# Mutating a nanobody against MutT

The target is the DNA mismatch repair protein MutT from Bacillota.

Target sequence: MIINNKFIVNVEAAIYHKDKWLIIKRSELEEHAPGTYSLIGGKVEVIDKYENILEENLKREILEEVGIEVYNDIKYVQSRYFKIKDGTQVIDVIFLCKYKKGEPQPIDKGEVSSVHWMKLCDILENNKSPFYLKESLIEANKVKEGLRT

Starting nanobody, numbered sequentially along the chain: QVQLQESGGGLVQAGGSLRLSCAASGRTISDYHMGWFRQAPGKEREFVAAIGSSGSSTKYVDSVKGRFTISRDNSKNTVYLEMNSLKPEDTAVYYCGALDKFFKFRVRREAYGYWGQGTQVTVSS

This is the structural model for those sequences.
């Protein structure tokens, strides 16, 4: 058996403003996880830089999806491994981001149907929140509160 | 992995029409967002048109809106670009690209992971 060590990298942003987290609702037109709550994120793409490429890709995704900026102090929360249907291996990296400015809104309604600032407790109680979203925000909140590095 | 082959390019007079085809093999196109891009000499490959994996969403660069139509036929595992009212500025090598539907539907060339070899379109004045 040939071992495939190639990975696609995906990045996601747990964006906070005070005690609330920015949550998108995926469009019903999306093939993957339609109509569920999600973090902002996307696939890492080649860029003309060699430093901080995950954070740079993440800032691009944030601007493109909801039209806002975050502070540059972007902190690692966790990573996950999974395979998609065709066997492609994915490393998904979640970052903590602090809201800086802009009015969050869906830029492409074919991807994102709505954008919400939600308290953690409301996200955790909502049936539109997949298990992995709840786990990521619990961990992101620990990093925000200084309970882990 | 998916392999892509473009066809249907050629030489055409301004105002004319062409239909490009992108035949896929190895995987079904139902698993991919599909796009057409073009590259003129000395320029970067630029977005032309894209269609979501379900076929319900299409996007076009402003300069081709109303003239070009992207479509997909999953039964033939093929994506098309109908090009009407062609102009000399449409002259370029046209490439078909595929992006796994797991990822968000994007129009940037950097998001697409699989490419064909390209087909030349030349529009004479």
């Amino acid at each position: 058996m040939i071992i495939n060590n190639k990975f696609i990298v995906n990045v996601e942003a747990a964006i906070y403003h005070k005690d609330k987290w920015l949550i998108i609702k995926r469009s019903e037109l999306e093939e993957h996880a339609p109509g569920t709550y999600s973090l902002i994120g996307g696939k890492v793409e080649v860029i003309d830089k060699y430093e901080n490429i995950l954070e740079e890709n993440l800032k691009r995704e944030i601007l493109e999806e909801v039209g806002i900026e975050v502070y540059n102090d972007i902190k690692y929360v966790q990573s996950r491994y999974f395979k998609i249907k065709d066997g492609t291996q994915v490393i998904d990296v979640i970052f903590l981001c602090k809201y800086k400015k802009g009015e969050p809104q869906p830029i492409d309604k074919g991807e994102v149907s709505s954008v919400h600032w939600m308290k953690l407790c409301d996200i955790l109680e909502n049936n539109k929140s997949p298990f992995y979203l709840k786990e990521s925000l619990i961990e992101a909140n620990k990093v925000k509160e200084g309970l882990r590095t | 992995q998916v392999q892509l082959q473009e066809s249907g390019g050629g030489l055409v007079q301004a105002g004319g029409s062409l239909r490009l085809s992108c035949a896929a093999s190895g995987r079904t196109i139902s698993d991919y967002h599909m796009g057409w891009f073009r590259q003129a000499p000395g320029k970067e490959r630029e977005f032309v048109a894209a269609i979501g994996s379900s076929g319900s969403s299409t996007k076009y660069v402003d300069s081709v809106k109303g003239r070009f139509t992207i479509s997909r036929d999953n039964s033939k595992n093929t994506v098309y670009l109908e090009m009407n009212s062609l102009k000399p500025e449409d002259t370029a090598v046209y490439y078909c690209g595929a992006l796994d539907k797991f990822f968000k539907f994007r129009v940037r060339r950097e998001a697409y992971g699989y490419w064909g070899q390209g087909t030349q379109v030349t529009v004479s004045s």

All structures and outcomes here come from comparing computed models of the interface, not from measurement.

## F102Y

Does F102Y weaken binding?

Prediction: No, binding looks unaffected. In the binder's CDR3, F102 rests against target H32, F82 and I84, and tyrosine keeps the same neighbours. This patch seems to accept either ring, with no gain from the hydroxyl. The starting design remains the parent, the design to beat.

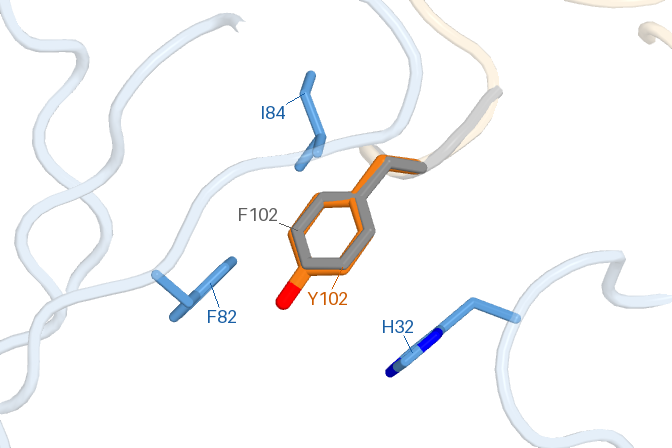
F102Y beside target H32, F82 and I84, with the old side chain gray, the new one orange and target residues blue. Only one of the repeated predictions is pictured each time, with dashes for its possible hydrogen bonds; the text goes by what most predictions agree on, which may be fewer bonds.

## R108S

Can the R108S variant out-bind the parent?

Prediction: No, it falls far short. R108 in CDR3 forms salt bridges with target E45, E61 and E64, while lying against the like-charged target R60. With serine, the binder cannot be placed reliably. A short, neutral side chain presumably leaves this acidic cluster without a partner, so R108 stays.

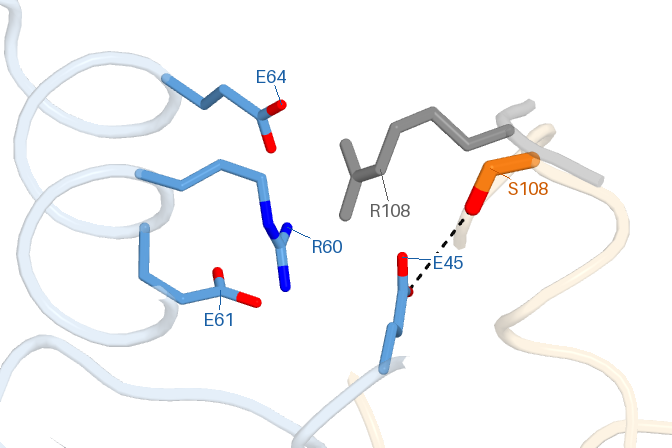
R108S with target E45, R60, E61 and E64.

## F103D

How would you characterise the binding outcome of F103D?

Prediction: Impaired binding. The CDR3 ring of F103 nestles against target I8, K43 and I84. The variant's pose is uncertain, but a likely cost is putting a small, charged group against a largely nonpolar surface. The parent keeps F103.

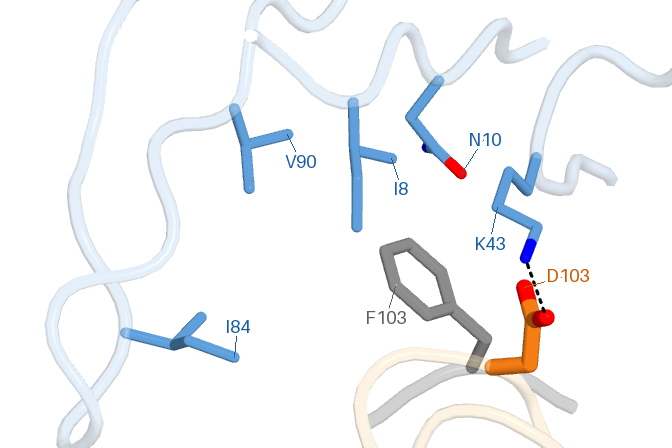
F103D with target I8, N10, K43, I84 and V90.

## Y114N

Does the nanobody bind MutT better with Y114N?

Prediction: No, about the same. Y114 in CDR3 only grazes target D86, and asparagine makes no consistent contact. There is apparently little to lose here, and the parent is unchanged.

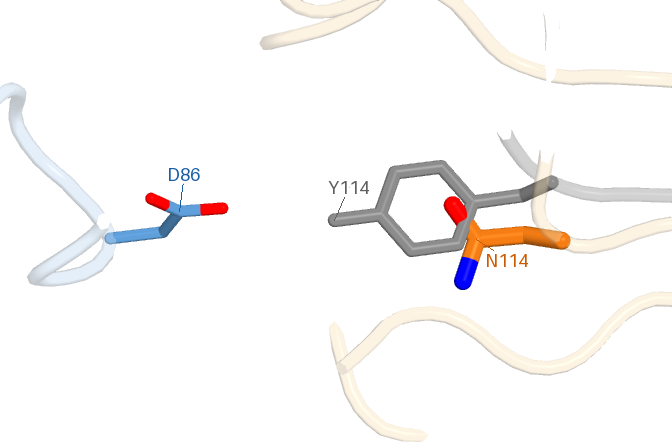
Y114N with target D86.

## G113D

Would G113D be worth keeping for binding?

Prediction: Yes, binding improves with it. G113 in CDR3 has no regular partner, whereas aspartate forms a salt bridge with target K43. Binder Y32 also gains a hydrogen bond to target D86. Pairing an acid with a lysine already at the interface plausibly explains the gain. This variant becomes the parent.

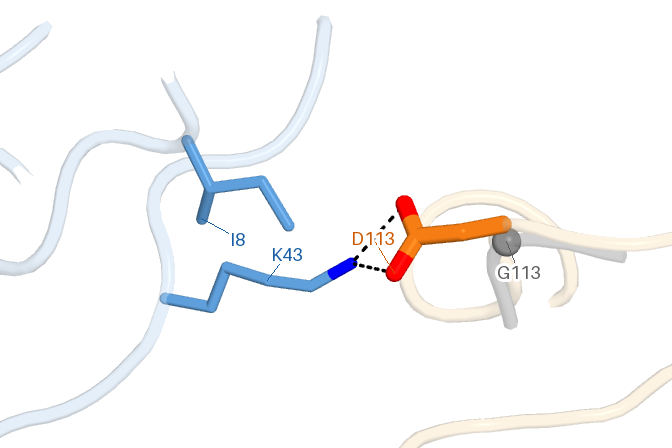
G113D with target I8 and K43.

## E110Q

Does E110Q weaken binding?

Prediction: No, it appears unaffected. Binder E110, in CDR3, lies against target E45, bringing negative charges together. Glutamine keeps the contact without the charge. You might expect that to help, but the repulsion seems to cost little. The mutation is not carried forward.

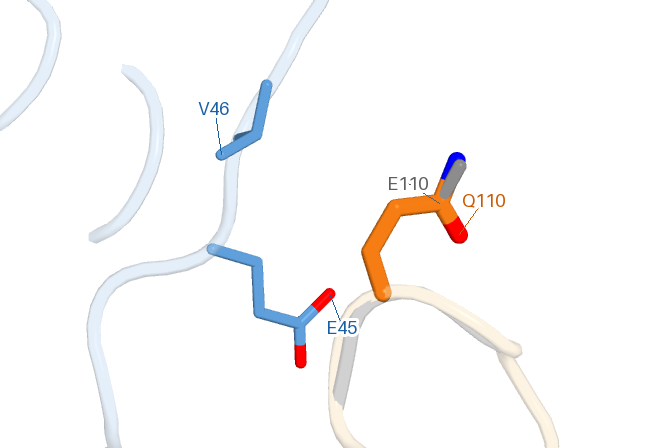
E110Q with target E45 and V46.

## K101R + F102Q + A111F

Can the K101R + F102Q + A111F variant out-bind the parent?

Prediction: No, it trails by a wide margin. In the parent's CDR3, K101 forms a salt bridge with target E31, F102 covers target H32, F82 and I84, and the A111 backbone hydrogen-bonds to target K43. The variant has no dependable pose and is dropped. Losing the ring at 102 is a reasonable suspect, since tyrosine is tolerated there, but no single mutation can be blamed.

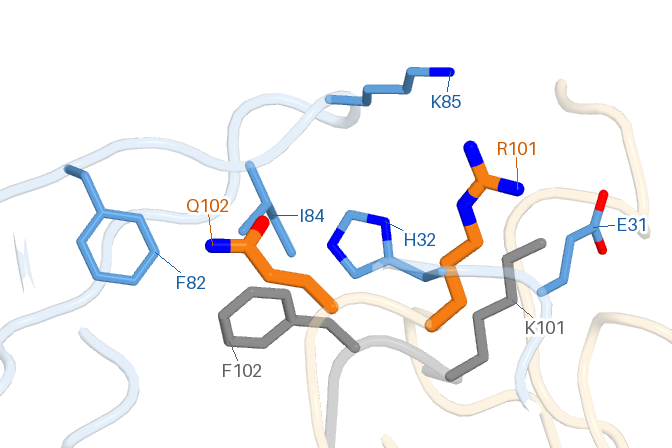
K101R + F102Q with target E31, H32, F82, I84 and K85.

## A111Y

What is the binding outcome of A111Y?

Prediction: Impaired binding. Tyrosine preserves alanine's backbone hydrogen bond to target K43. It also presses against target K43 and E45, and hydrogen-bonds to the target's K43 backbone and E61. Elsewhere, binder K59 gains a salt bridge with target E111, while binder Y32 loses its bond to target D86. The contacts look richer and do not readily explain the decline. A111 stays.

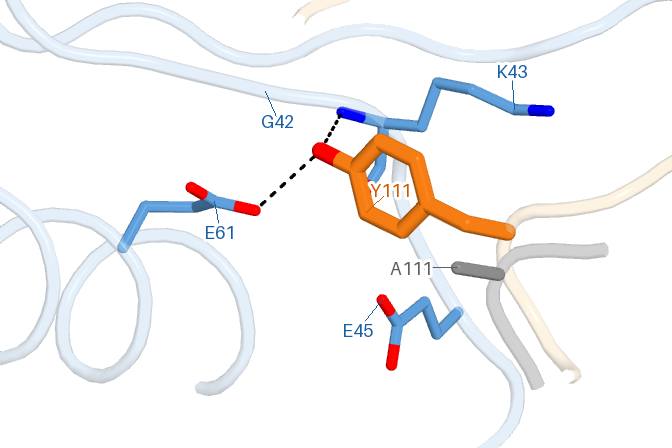
A111Y with target G42, K43, E45 and E61.

## S53G + S56R + E110G

Does the nanobody bind better with S53G + S56R + E110G?

Prediction: Yes, better. In CDR2, position 53 skims target E31 both before and after, and R56 brushes target L29 where serine had no lasting contact. In CDR3, glycine at 110 removes the negative charge beside target E45, along with most of that contact.

These small changes do not reveal which mutation helps, and the E110Q tie suggests that removing the charge is not enough by itself. All three enter the parent.

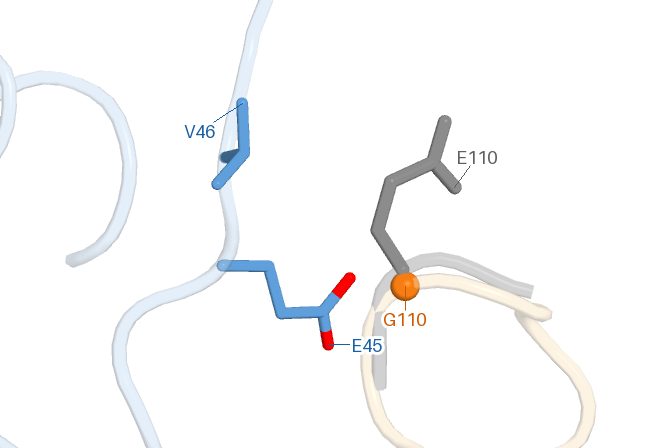
E110G with target E45 and V46.

## D31E

If D31E were adopted, would it earn its place?

Prediction: Not especially; binding barely changes. D31 in CDR1 sits against target K85 and forms a salt bridge with it, while the longer glutamate makes only glancing contact. That bridge seems to contribute little. The parent retains D31.

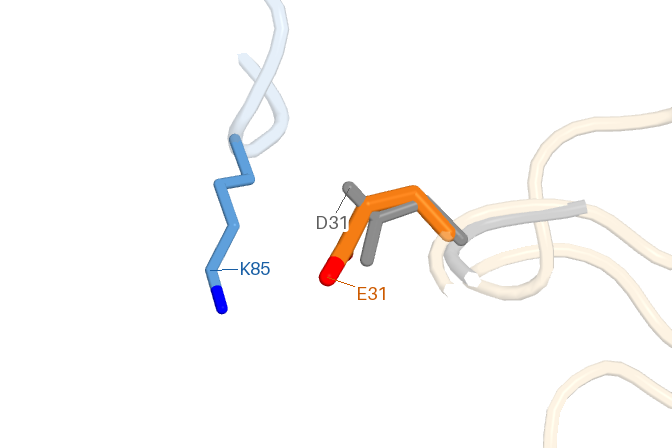
D31E with target K85.

## S57R

Does S57R weaken binding?

Prediction: No, it strengthens it. S57 in CDR2 has no consistent partner. Arginine forms salt bridges with target E30 and D108, lies along target L29 and G110, and hydrogen-bonds to that glycine's backbone. Its length and positive charge appear to suit these acidic loops. S57R joins the parent.

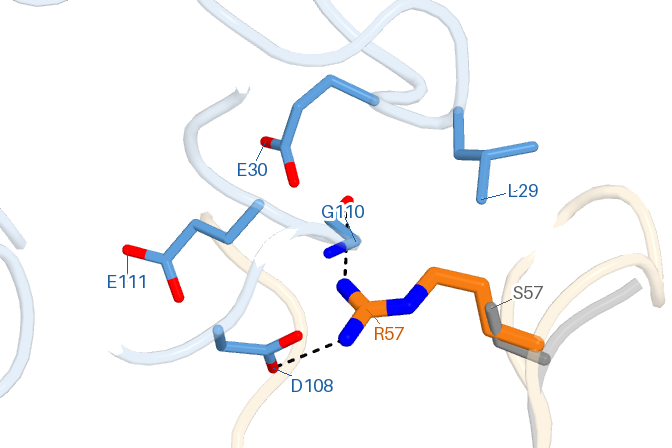
S57R with target L29, E30, D108, G110 and E111.

## L99Q + F103D + Y114T

Can the L99Q + F103D + Y114T variant out-bind the parent?

Prediction: No, it does far worse. In CDR3, L99 leans on target K43, and Y114 lightly touches target D86 and T88. Neither replacement holds a contact. Binder D103 gains a salt bridge with target K43 but gives up the ring's contacts with target I8 and I84.

The binder also shifts, parting its R27 from target D86 and its D31 from target K85. F103D is harmful alone and probably contributes, though its share is unknown. The new charge pair seems a poor trade for the nonpolar packing, and the parent stands.

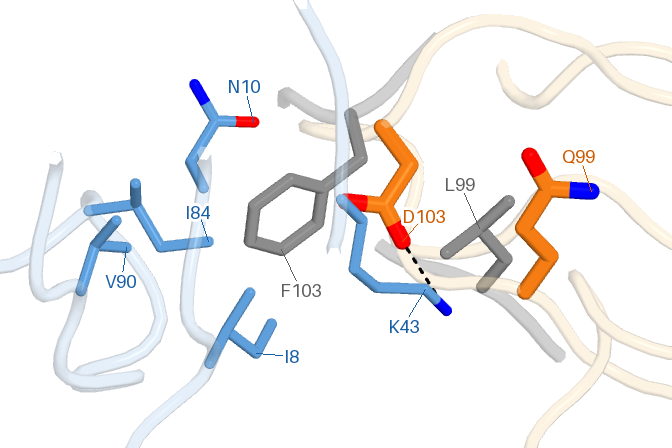
L99Q + F103D with target I8, N10, K43, I84 and V90.

## R57H

How would you describe binding after R57H?

Prediction: Impaired. Histidine still touches target G110, but loses the hydrogen bond to its backbone, the contact with target L29 and the salt bridges with target E30 and D108. Binder R56 also loses a hydrogen bond to the target L29 backbone. Shorter and mostly uncharged, histidine apparently shares serine's limitations, so R57 stays.

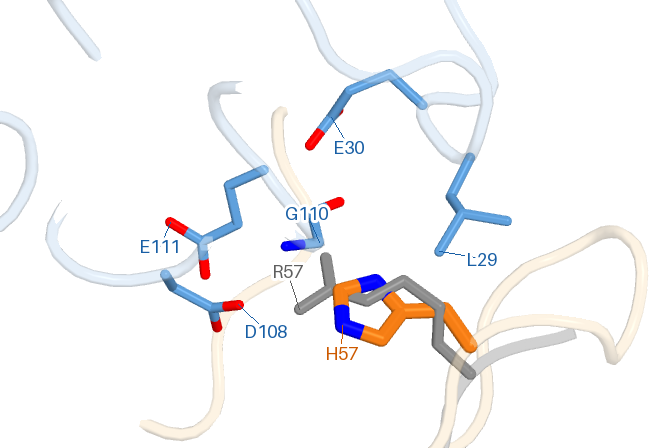
R57H with target L29, E30, D108, G110 and E111.

## R108K

Does the nanobody bind better with R108K?

Prediction: No, much worse. Lysine keeps the salt bridges with target E45 and E64 but loses the one with target E61. It also stops packing against target R60 while staying near its charge. New salt bridges from binder R56 to target E31 and from binder K104 to target E111 do not compensate.

Taken with R108S, this suggests that the site needs arginine's broad, flat guanidinium group as well as its charge. R108 is retained.

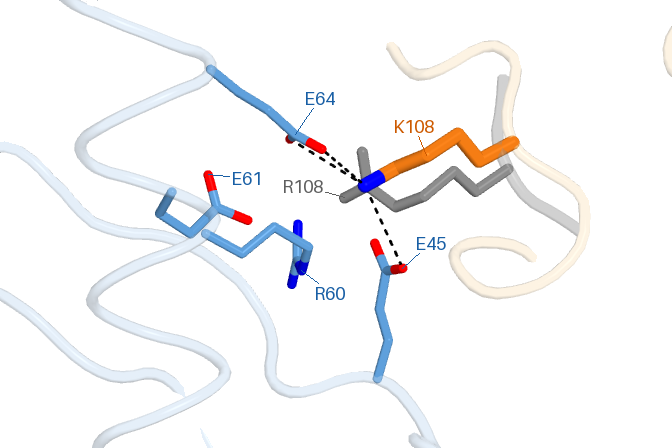
R108K with target E45, R60, E61 and E64.

## H33R

Would H33R be worth adopting for binding?

Prediction: No, binding declines sharply with it. H33 in CDR1 rests against target E31. Arginine beside a glutamate sounds attractive, yet the variant yields no trustworthy pose. The longer side chain may not fit, though there are no contacts to confirm that. H33 stays.

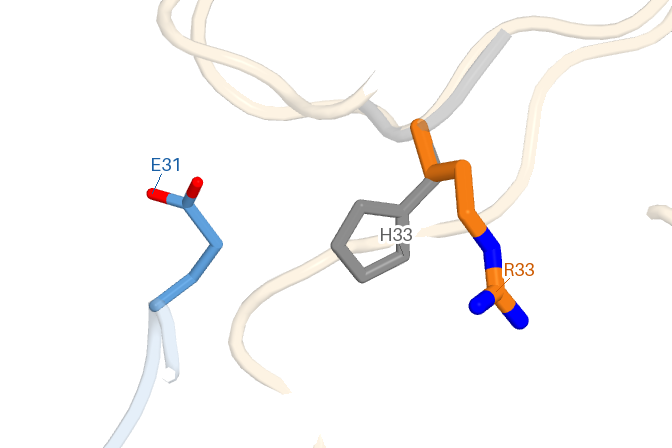
H33R laid onto the parent's pose, with target E31.

## The resulting nanobody

The best design is S53G + S56R + S57R + E110G + G113D. Its interface is confidently modelled, and it is predicted to bind far better than the starting nanobody.

Final sequence: QVQLQESGGGLVQAGGSLRLSCAASGRTISDYHMGWFRQAPGKEREFVAAIGGSGRRTKYVDSVKGRFTISRDNSKNTVYLEMNSLKPEDTAVYYCGALDKFFKFRVRRGAYDYWGQGTQVTVSS

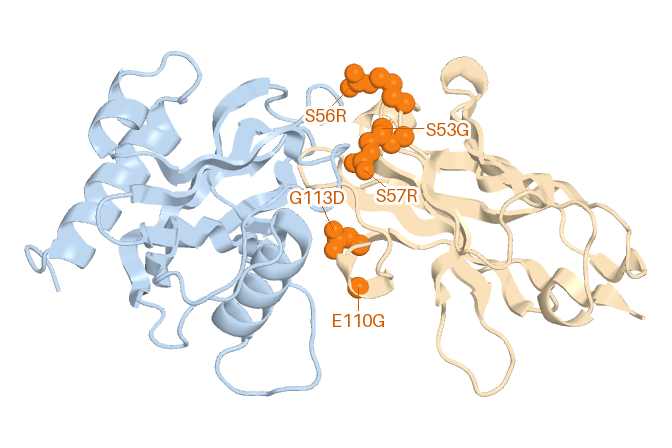
The whole final complex, with the target pale blue, the binder pale orange and side chains that differ from the start as orange spheres.

## What does MutT want from a binder?

The predictions favor well-placed arginines against the target's acidic patches: binder R108 for target E45, E61 and E64, and binder R57 for target E30 and D108. Binder K104 and R106 also pair with target glutamates, though no variant tests them. Target K43 invites the opposite charge, supplied by aspartate at binder position 113.

The nonpolar surface around target I8, F82 and I84 favors aromatic rings on the binder, with phenylalanine at 103 and phenylalanine or tyrosine at 102. Binder positions 31, 110 and 114 look more forgiving.

For predicted binding, avoid replacing the arginines at 57 and 108, even with lysine at 108. Avoid also aspartate at 103, a bulky ring at 111 and arginine at 33. In these models, an extra contact or a complementary charge does not guarantee a gain, because the side chain's shape and reach also appear to matter.